# Tuning a minibinder against a streptococcal Bsp-like repeat protein

Our starting design is a 65-residue minibinder with three helices and a loop tail, and it has no reliably predicted position on its target, the GBS Bsp-like repeat-containing protein from Streptococcus.

Target: SDGSLQGVTGTTTKVEEPKYSVTGTIHIENKTSQGFDVLITNVSDSNGISRVKVPIWTENSGQDDIIWYDASKQNDGNYKVTVNISKHKNESGEYNIHLYYIEPNGKIRGVSGTKTIVVAPSSARESIPSQGVYTFKKEVEVKNSPTMTAKTEFTFARGERIRYDKVLDADHHQWISYVSYSGTRRYIPIATLTSEETPKPVQVTGTIHIENKTS

Starting binder: MLSKEEAAKLADAVLATKPKKYSELFRDGFIRYLVKKNARDAEKAFKKFMKIAERQPSGGEPDLN

In silico complex, binder last:
Amino acid sequence: SDGSLQGVTGTTTKVEEPKYSVTGTIHIENKTSQGFDVLITNVSDSNGISRVKVPIWTENSGQDDIIWYDASKQNDGNYKVTVNISKHKNESGEYNIHLYYIEPNGKIRGVSGTKTIVVAPSSARESIPSQGVYTFKKEVEVKNSPTMTAKTEFTFARGERIRYDKVLDADHHQWISYVSYSGTRRYIPIATLTSEETPKPVQVTGTIHIENKTS
Amino acid sequence: MLSKEEAAKLADAVLATKPKKYSELFRDGFIRYLVKKNARDAEKAFKKFMKIAERQPSGGEPDLN
Repeated sequence: SDGSLQGVTGTTTKVEEPKYSVTGTIHIENKTSQGFDVLITNVSDSNGISRVKVPIWTENSGQDDIIWYDASKQNDGNYKVTVNISKHKNESGEYNIHLYYIEPNGKIRGVSGTKTIVVAPSSARESIPSQGVYTFKKEVEVKNSPTMTAKTEFTFARGERIRYDKVLDADHHQWISYVSYSGTRRYIPIATLTSEETPKPVQVTGTIHIENKTS
Repeated sequence: MLSKEEAAKLADAVLATKPKKYSELFRDGFIRYLVKKNARDAEKAFKKFMKIAERQPSGGEPDLN
């Protein structure tokens, strides 16, 4: 009997286009009420990396304080940004962190993004009477409801004083409130508060792909 | 000096030309404002009063300076 092993295997060599790939994982570290570190790991771009840029801004209503940080390359190949809230008008609350690579040809690649919450110290609550006169320490926004997303109706300047008849906590802030002479109840946020629980760390597991255009 | 009764007459004349809710909200305050300022031009005074009223706390005397 014929014991030949008949197997005509045609080897087809597929020449596939090189795949573009980009990776980068954002970690928020050393977070305090004064700031945080942004550590970027698994840094890779198949087209190469000239610079690592990290735009950071707060989610404050009516405020855009975006800063495009240059991340510093570490000895282990990771990249790091140190953020102090003094660069973001001392804002507490939600910070947005995005990651971009500048490729050697100048093209800008969006890689990923995350958010973190800078928690104000518990002592940020002002010890004030339930009613009285308040002197503003900075320009403040006056609203018709005690939510940070409420429309700002007008502002008071630093140093202005106002008589208030109510103090309340709402929307992670301490508010003073008064009824205007026209009958409208006004609300003014005077301090950012934190919950009694420490916010859980935000784990970045997703990749945000942003269409990038070079100048 | 403008009396409260004279101020009420002036205030009611101005407020008659405004939405009805303005009388409900502002009449007493506007009368006090007219007396305090001894204001004879009630329309001009109303404009100034409204700028104060939208920003200032109620209760007690408004800050009219």

Every structure here, like every gain, loss or tie, is a computational estimate rather than a measurement. Each round makes substitutions in the binder that is best so far, which we call the incumbent.

## Round 1: G29V and A53H

If we introduce G29V in helix 2 and A53H in helix 3, we see looser predicted binding. Both add bulk, and valine also restricts a flexible backbone position. Neither design docks convincingly, so there are no contacts to explain the loss. The starting design stays.

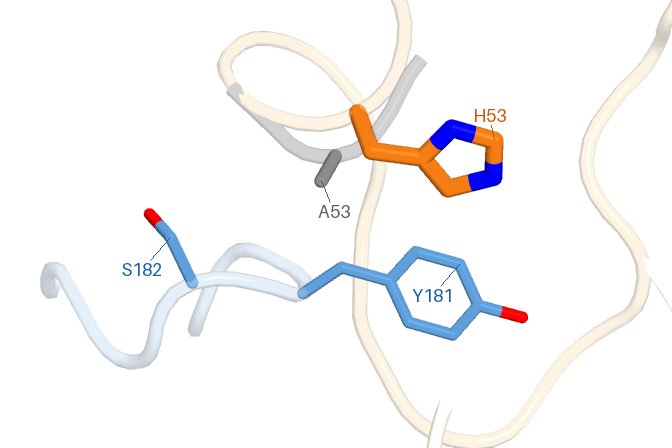
A53H near target Tyr181 and Ser182, with the old side chain in gray, the new one in orange and target residues in blue. Only one of the repeated predictions is pictured each time, with dashes for its possible hydrogen bonds; the text counts only contacts that most of the models share.

## Round 2: R32N

Given R32N, the model expects roughly unaltered binding. A long, positive side chain in helix 2 becomes a short, neutral one. The binder's new Asn32 makes no lasting contact with the target, and it is not kept.

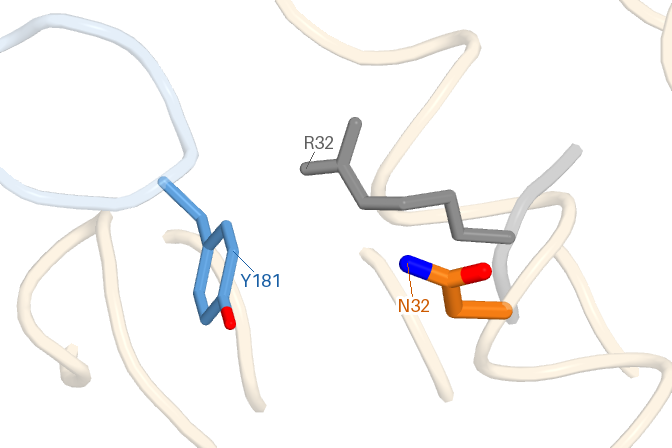
R32N, shown with target Tyr181.

## Round 3: R55M and P57A

The predicted affinity of the variant with R55M and P57A comes out behind the incumbent's. Helix 3 loses a positive charge and the tail loses a rigid proline. With the binder's placement still uncertain, we cannot say which matters, and both are dropped.

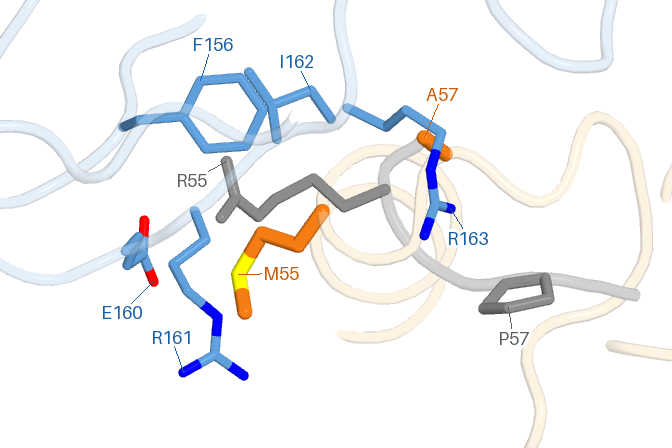
R55M and P57A near target Phe156, Glu160, Ile162 and Arg163, with the old binder overlaid on the new pose.

## Round 4: R55V

Edited by R55V, the binder is expected to bind about as strongly as before. Swapping a long, charged side chain for a small, branched one in helix 3 leaves the docking unresolved. The binder keeps Arg55.

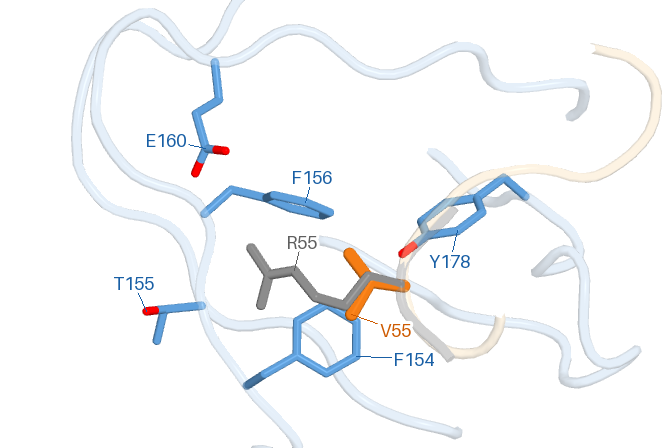
R55V beside target Phe154, Phe156, Glu160 and Tyr178.

## Round 5: F49V and R55D

F49V and R55D leave the design a weaker predicted binder. Helix 3 gives up an aromatic ring at one position and reverses its charge at the other. No dependable pose shows why this hurts, and the incumbent stands.

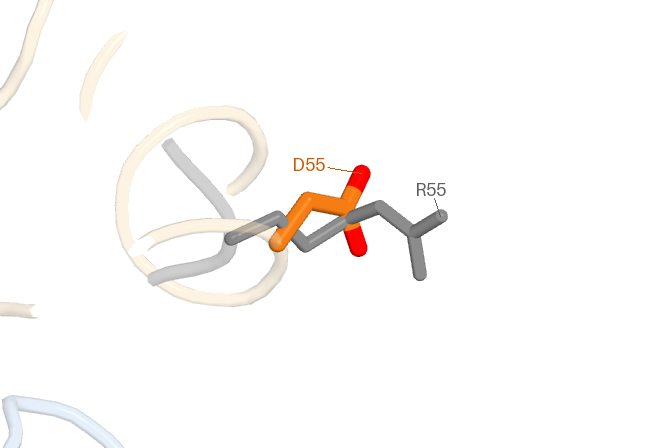
R55D, with the old binder overlaid on the new pose and no target residue close enough to draw.

## Round 6: S58M

If we introduce S58M, predicted binding holds about steady. Methionine offers the tail more hydrophobic surface than serine, but the binder still finds no settled position. Serine stays.

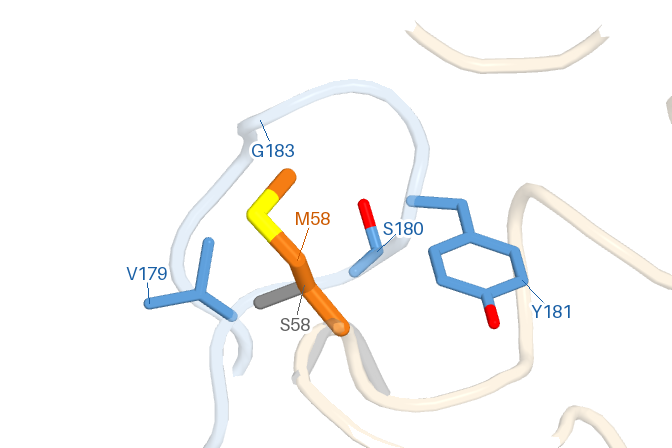
S58M near target Val179, Ser180 and Tyr181.

## Round 7: A53I and R55A

Given A53I and R55A, the model expects diminished binding. One helix 3 position grows bulkier while the other loses its reach and charge. The pose remains too uncertain to suggest a cause, and neither substitution is kept.

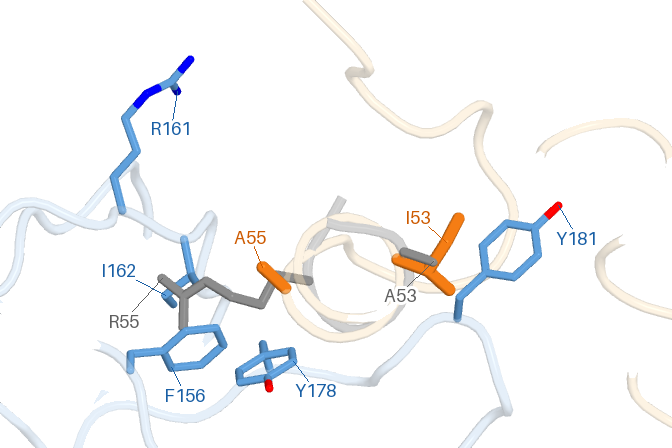
R55A and A53I near target Phe156, Tyr178 and Tyr181, with the old binder overlaid on the new pose.

## Round 8: K18P and D28R

The modelled affinity of the variant with K18P and D28R comes out ahead, making it the new incumbent. We now have an interface to read: binder Phe26 and Ala53 rest against target Tyr181, while binder Arg55 lies along target Phe154 and Phe156.

Neither new residue touches the target consistently, so the benefit is probably indirect. Proline may stiffen the loop before helix 2, or the charge reversal within that helix may help. This round cannot separate the two.

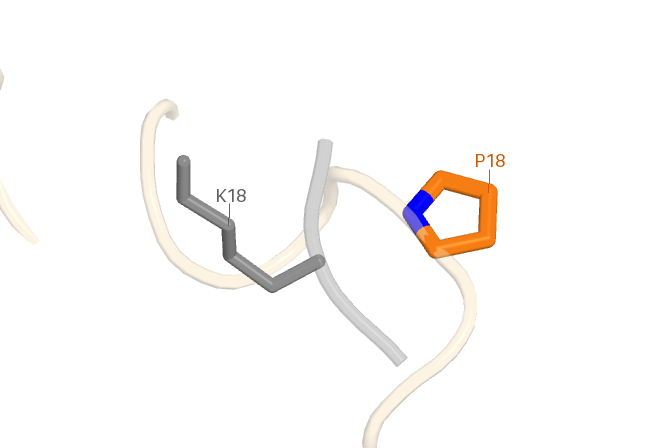
K18P, with the old binder overlaid on the new pose and no target residue within drawing range.

## Round 9: F26Y and A53G

Edited by F26Y and A53G, the binder is predicted to bind less strongly. Both original side chains touch target Tyr181, and the variant loses its well-defined pose. The added hydroxyl may fit poorly, or glycine may cost packing and helix stability. Both are discarded.

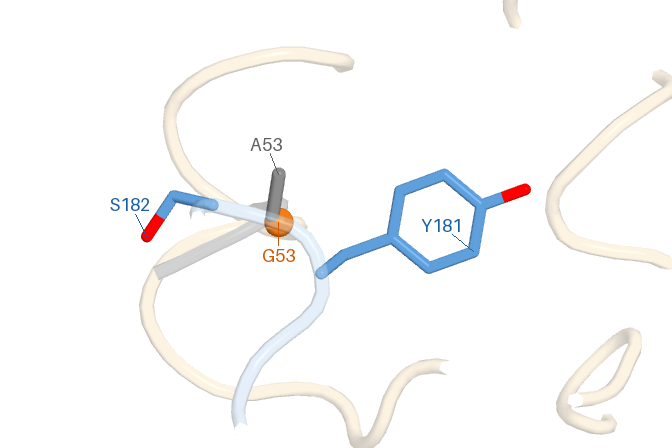
A53G beside target Tyr181 and Ser182.

## Round 10: R55M and Q56M

R55M and Q56M leave the design a far weaker predicted binder, and the incumbent stays. Besides lying against the two target phenylalanines, binder Arg55 hydrogen-bonds to the backbone of target Thr155. Binder Gln56, at the start of the tail, pairs backbone to backbone with target Tyr181.

The variant no longer docks reliably. Methionine cannot reproduce arginine's side-chain hydrogen bond, which may matter now in a way it did not when R55V was tried on an undocked design. Q56M could also contribute.

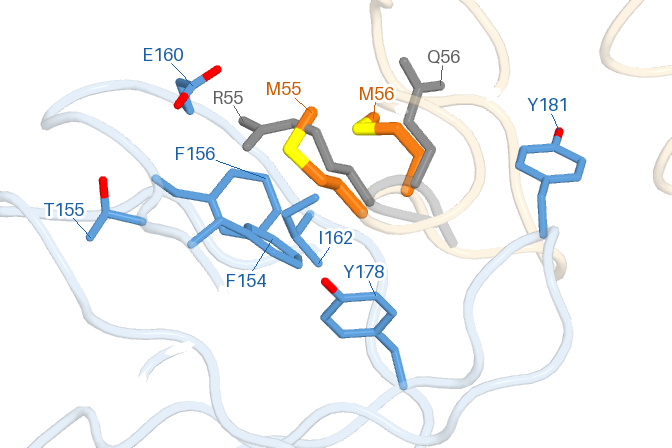
R55M and Q56M with target Phe154, Thr155, Phe156 and Tyr181.

## Round 11: P62I

If we introduce P62I, we see much tighter predicted binding. This tail position leans on target Tyr181 both before and after. Isoleucine may cover the aromatic ring better, or removing proline may let the tail settle more comfortably.

The gain comes despite a lost backbone hydrogen bond between binder Ala53 and target Ser182. P62I joins K18P and D28R in the incumbent.

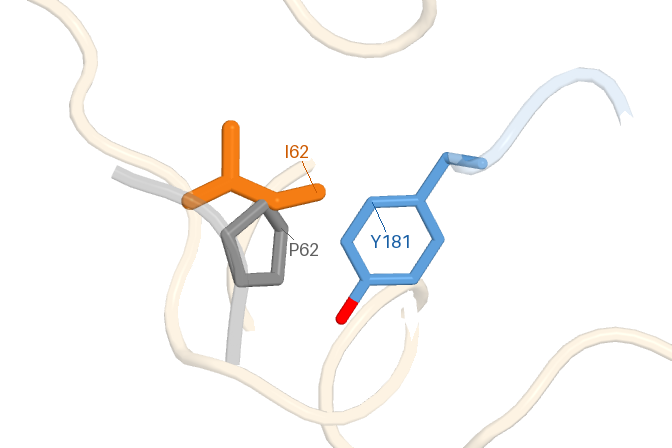
P62I beside target Tyr181.

## Round 12: E54D

The computed affinity of the E54D variant comes out behind. Binder Glu54, in helix 3, uses its backbone to hydrogen-bond with target Ser180 and Arg186. Aspartate keeps those bonds and adds side-chain hydrogen bonds to target Ser180 and Ser182, plus a salt bridge with Arg186. These richer contacts do not explain the loss. Glutamate stays.

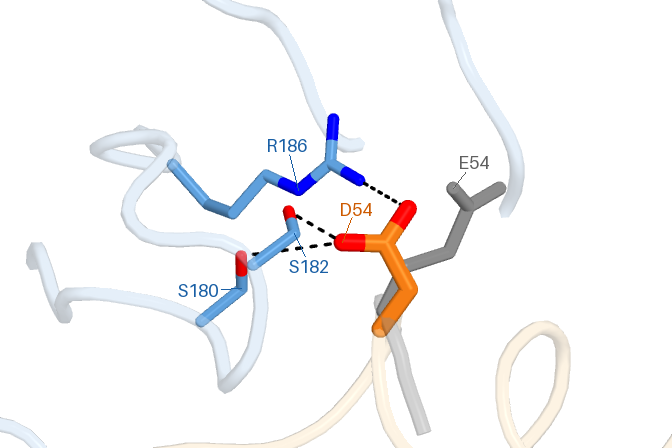
E54D with target Ser180, Ser182 and Arg186.

## Round 13: P18S

Edited by P18S, the binder is expected to bind more strongly, and the substitution is carried forward. Neither proline nor serine engages the target steadily from this loop. Nearby, however, binder Lys20 gains a hydrogen bond to target Thr184. Binder Glu54 also gains packing against target Phe154 and a hydrogen bond to Ser180.

A more flexible loop may let the interface adjust, which casts doubt on stiffness as the source of the gain in round 8.

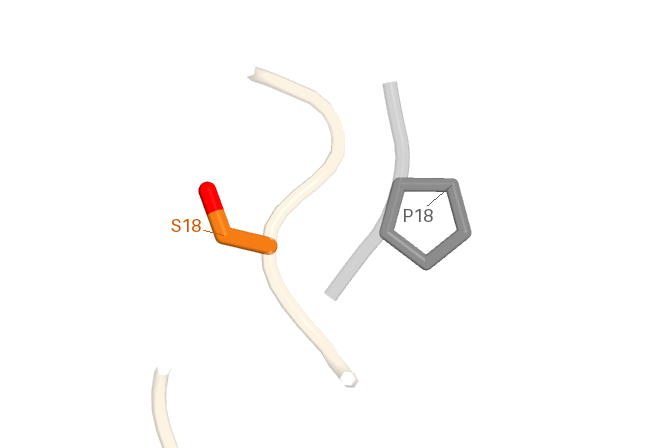
P18S, with the old binder overlaid on the new pose and no target residue near enough to show.

## Round 14: R40K and E54D

R40K and E54D leave the design a weaker predicted binder, so neither is kept. Binder position 40, in a loop, has no stable target contact with either residue. Binder Asp54 retains the salt bridge with target Arg186 but loses glutamate's packing against Phe154 and Arg186.

Despite some new contacts elsewhere, binder Lys20 lets go of target Thr184, and binder Leu25 of target Tyr181. Together with round 12, this suggests that glutamate's extra length matters.

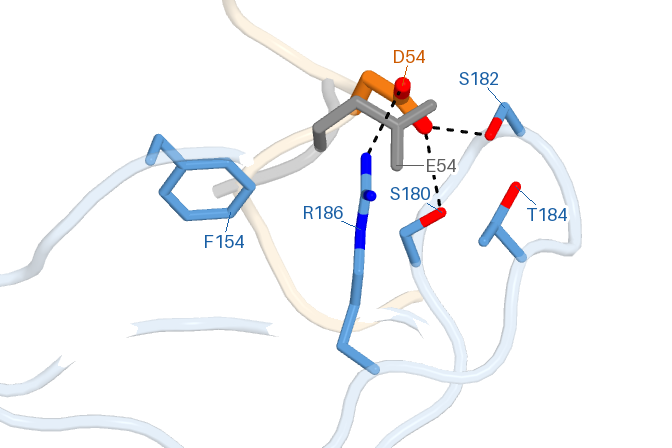
E54D among target Phe154, Ser180, Ser182, Thr184 and Arg186.

## Round 15: R55K and S58N

If we introduce R55K and S58N, we see looser predicted binding. Lysine keeps the positive charge and the contact with target Phe154. It loses arginine's packing against target Phe156, hydrogen bond to Thr155 and salt bridge with Glu160, perhaps because it lacks the broad, flat guanidinium tip.

Binder Asn58 preserves the backbone pairing with target Val179 and adds packing, while binder Lys20 and Leu25 again lose contacts. Either substitution could be responsible, and both are dropped.

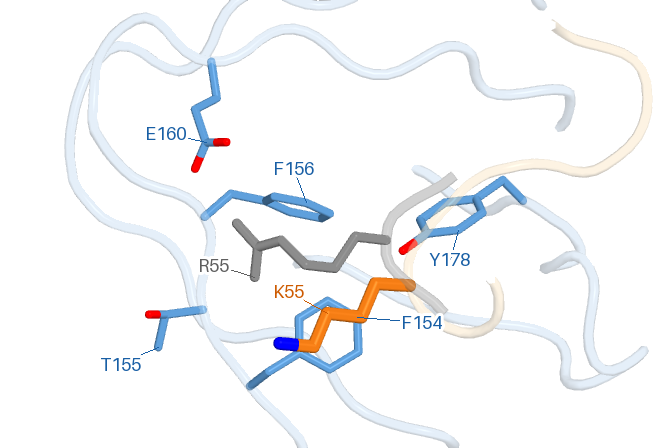
R55K with target Phe154, Thr155, Phe156, Glu160 and Tyr178.

## Round 16: F26I and A53G

Given F26I and A53G, the model expects greatly diminished binding. Binder Ile26 still touches target Tyr181 but, unlike phenylalanine, misses Ser182. Binder Gly53 keeps the backbone hydrogen bond to Tyr181 but has no methyl group to press against it.

Binder Phe49 also comes away from that tyrosine, and binder Lys20 and Leu25 lose hydrogen bonds. Together the substitutions seem to loosen the pocket around the ring. The incumbent holds.

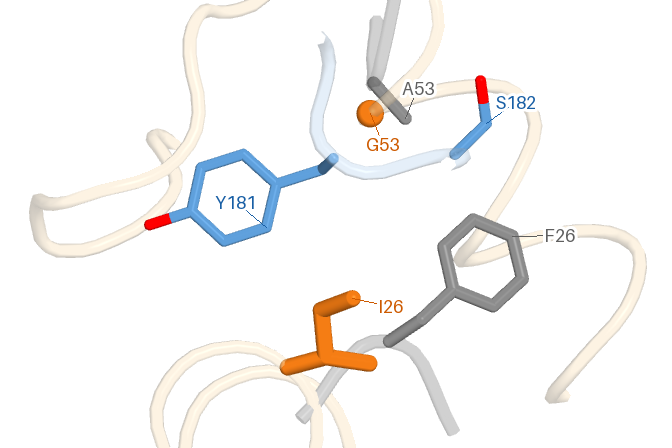
A53G and F26I around target Tyr181 and Ser182.

## Round 17: P57Y and G60V

The predicted affinity of the variant with P57Y and G60V falls behind. In the tail, binder Pro57 sits against target Ile162 and Arg163, whereas tyrosine meets Arg163 and Asp165, trading a hydrophobic partner for a charged one. Binder position 60 only grazes the target in either form.

Binder Glu54 also loses its hydrogen bonds to target Ser180 and Ser182, so the bulkier tail may disturb its neighbors. Neither substitution is kept.

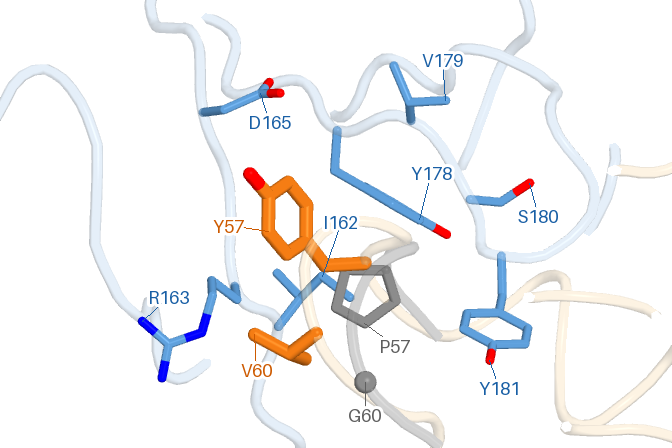
P57Y and G60V near target Ile162, Arg163, Asp165 and Tyr181.

## Round 18: A53H

Edited by A53H, the binder is predicted to bind far less strongly. Binder Ala53 nestles against target Tyr181 and pairs with its backbone, but with histidine there is no trustworthy pose. The ring probably does not fit so close an approach, and alanine stays.

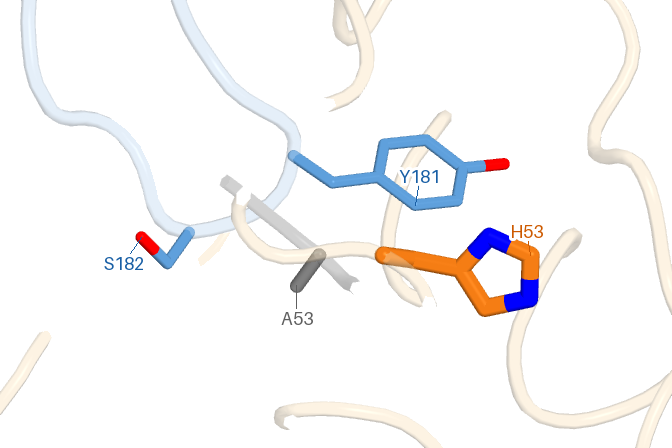
A53H beside target Tyr181 and Ser182.

## The final design

The best design is the one from round 13, which differs from the start by K18S, D28R and P62I. It has a confidently modelled interface and is predicted to bind far better than the starting design.

Final binder: MLSKEEAAKLADAVLATSPKKYSELFRRGFIRYLVKKNARDAEKAFKKFMKIAERQPSGGEIDLN

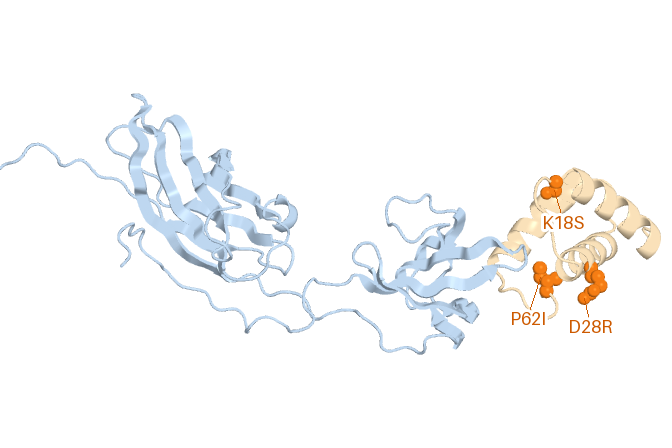
The final complex, with the target in pale blue, the binder in pale orange and the side chains that differ from the start as orange spheres.

## What this target wants

The predictions favor a hydrophobic pocket around target Tyr181, built from binder Leu25, Phe26, Phe49, Ala53 and Ile62. Isoleucine at 62 gives the largest gain from a single substitution. Position 53 appears to need alanine: histidine is very costly, and variants with glycine or isoleucine also lose, though each carries a second substitution. The case for keeping Phe26 and Phe49 likewise rests on paired substitutions.

Along the target's strands, the predictions favor long, charged side chains that also pack. Binder Glu54 reaches target Phe154, Ser180 and Arg186, while binder Arg55 spans target Phe154, Phe156 and Glu160. In the tail, binder Gln56 and Ser58 pair with the target's backbone, and binder Pro57 rests on target Ile162. Away from the interface, serine is preferred to proline at binder position 18, possibly because it helps binder Lys20 reach target Thr184.

The predictions argue against crowding or hollowing out the tyrosine pocket, shortening binder Glu54, or enlarging positions 57 and 60 together. Replacing binder Arg55 in a docked design also looks risky, even with a residue of the same charge.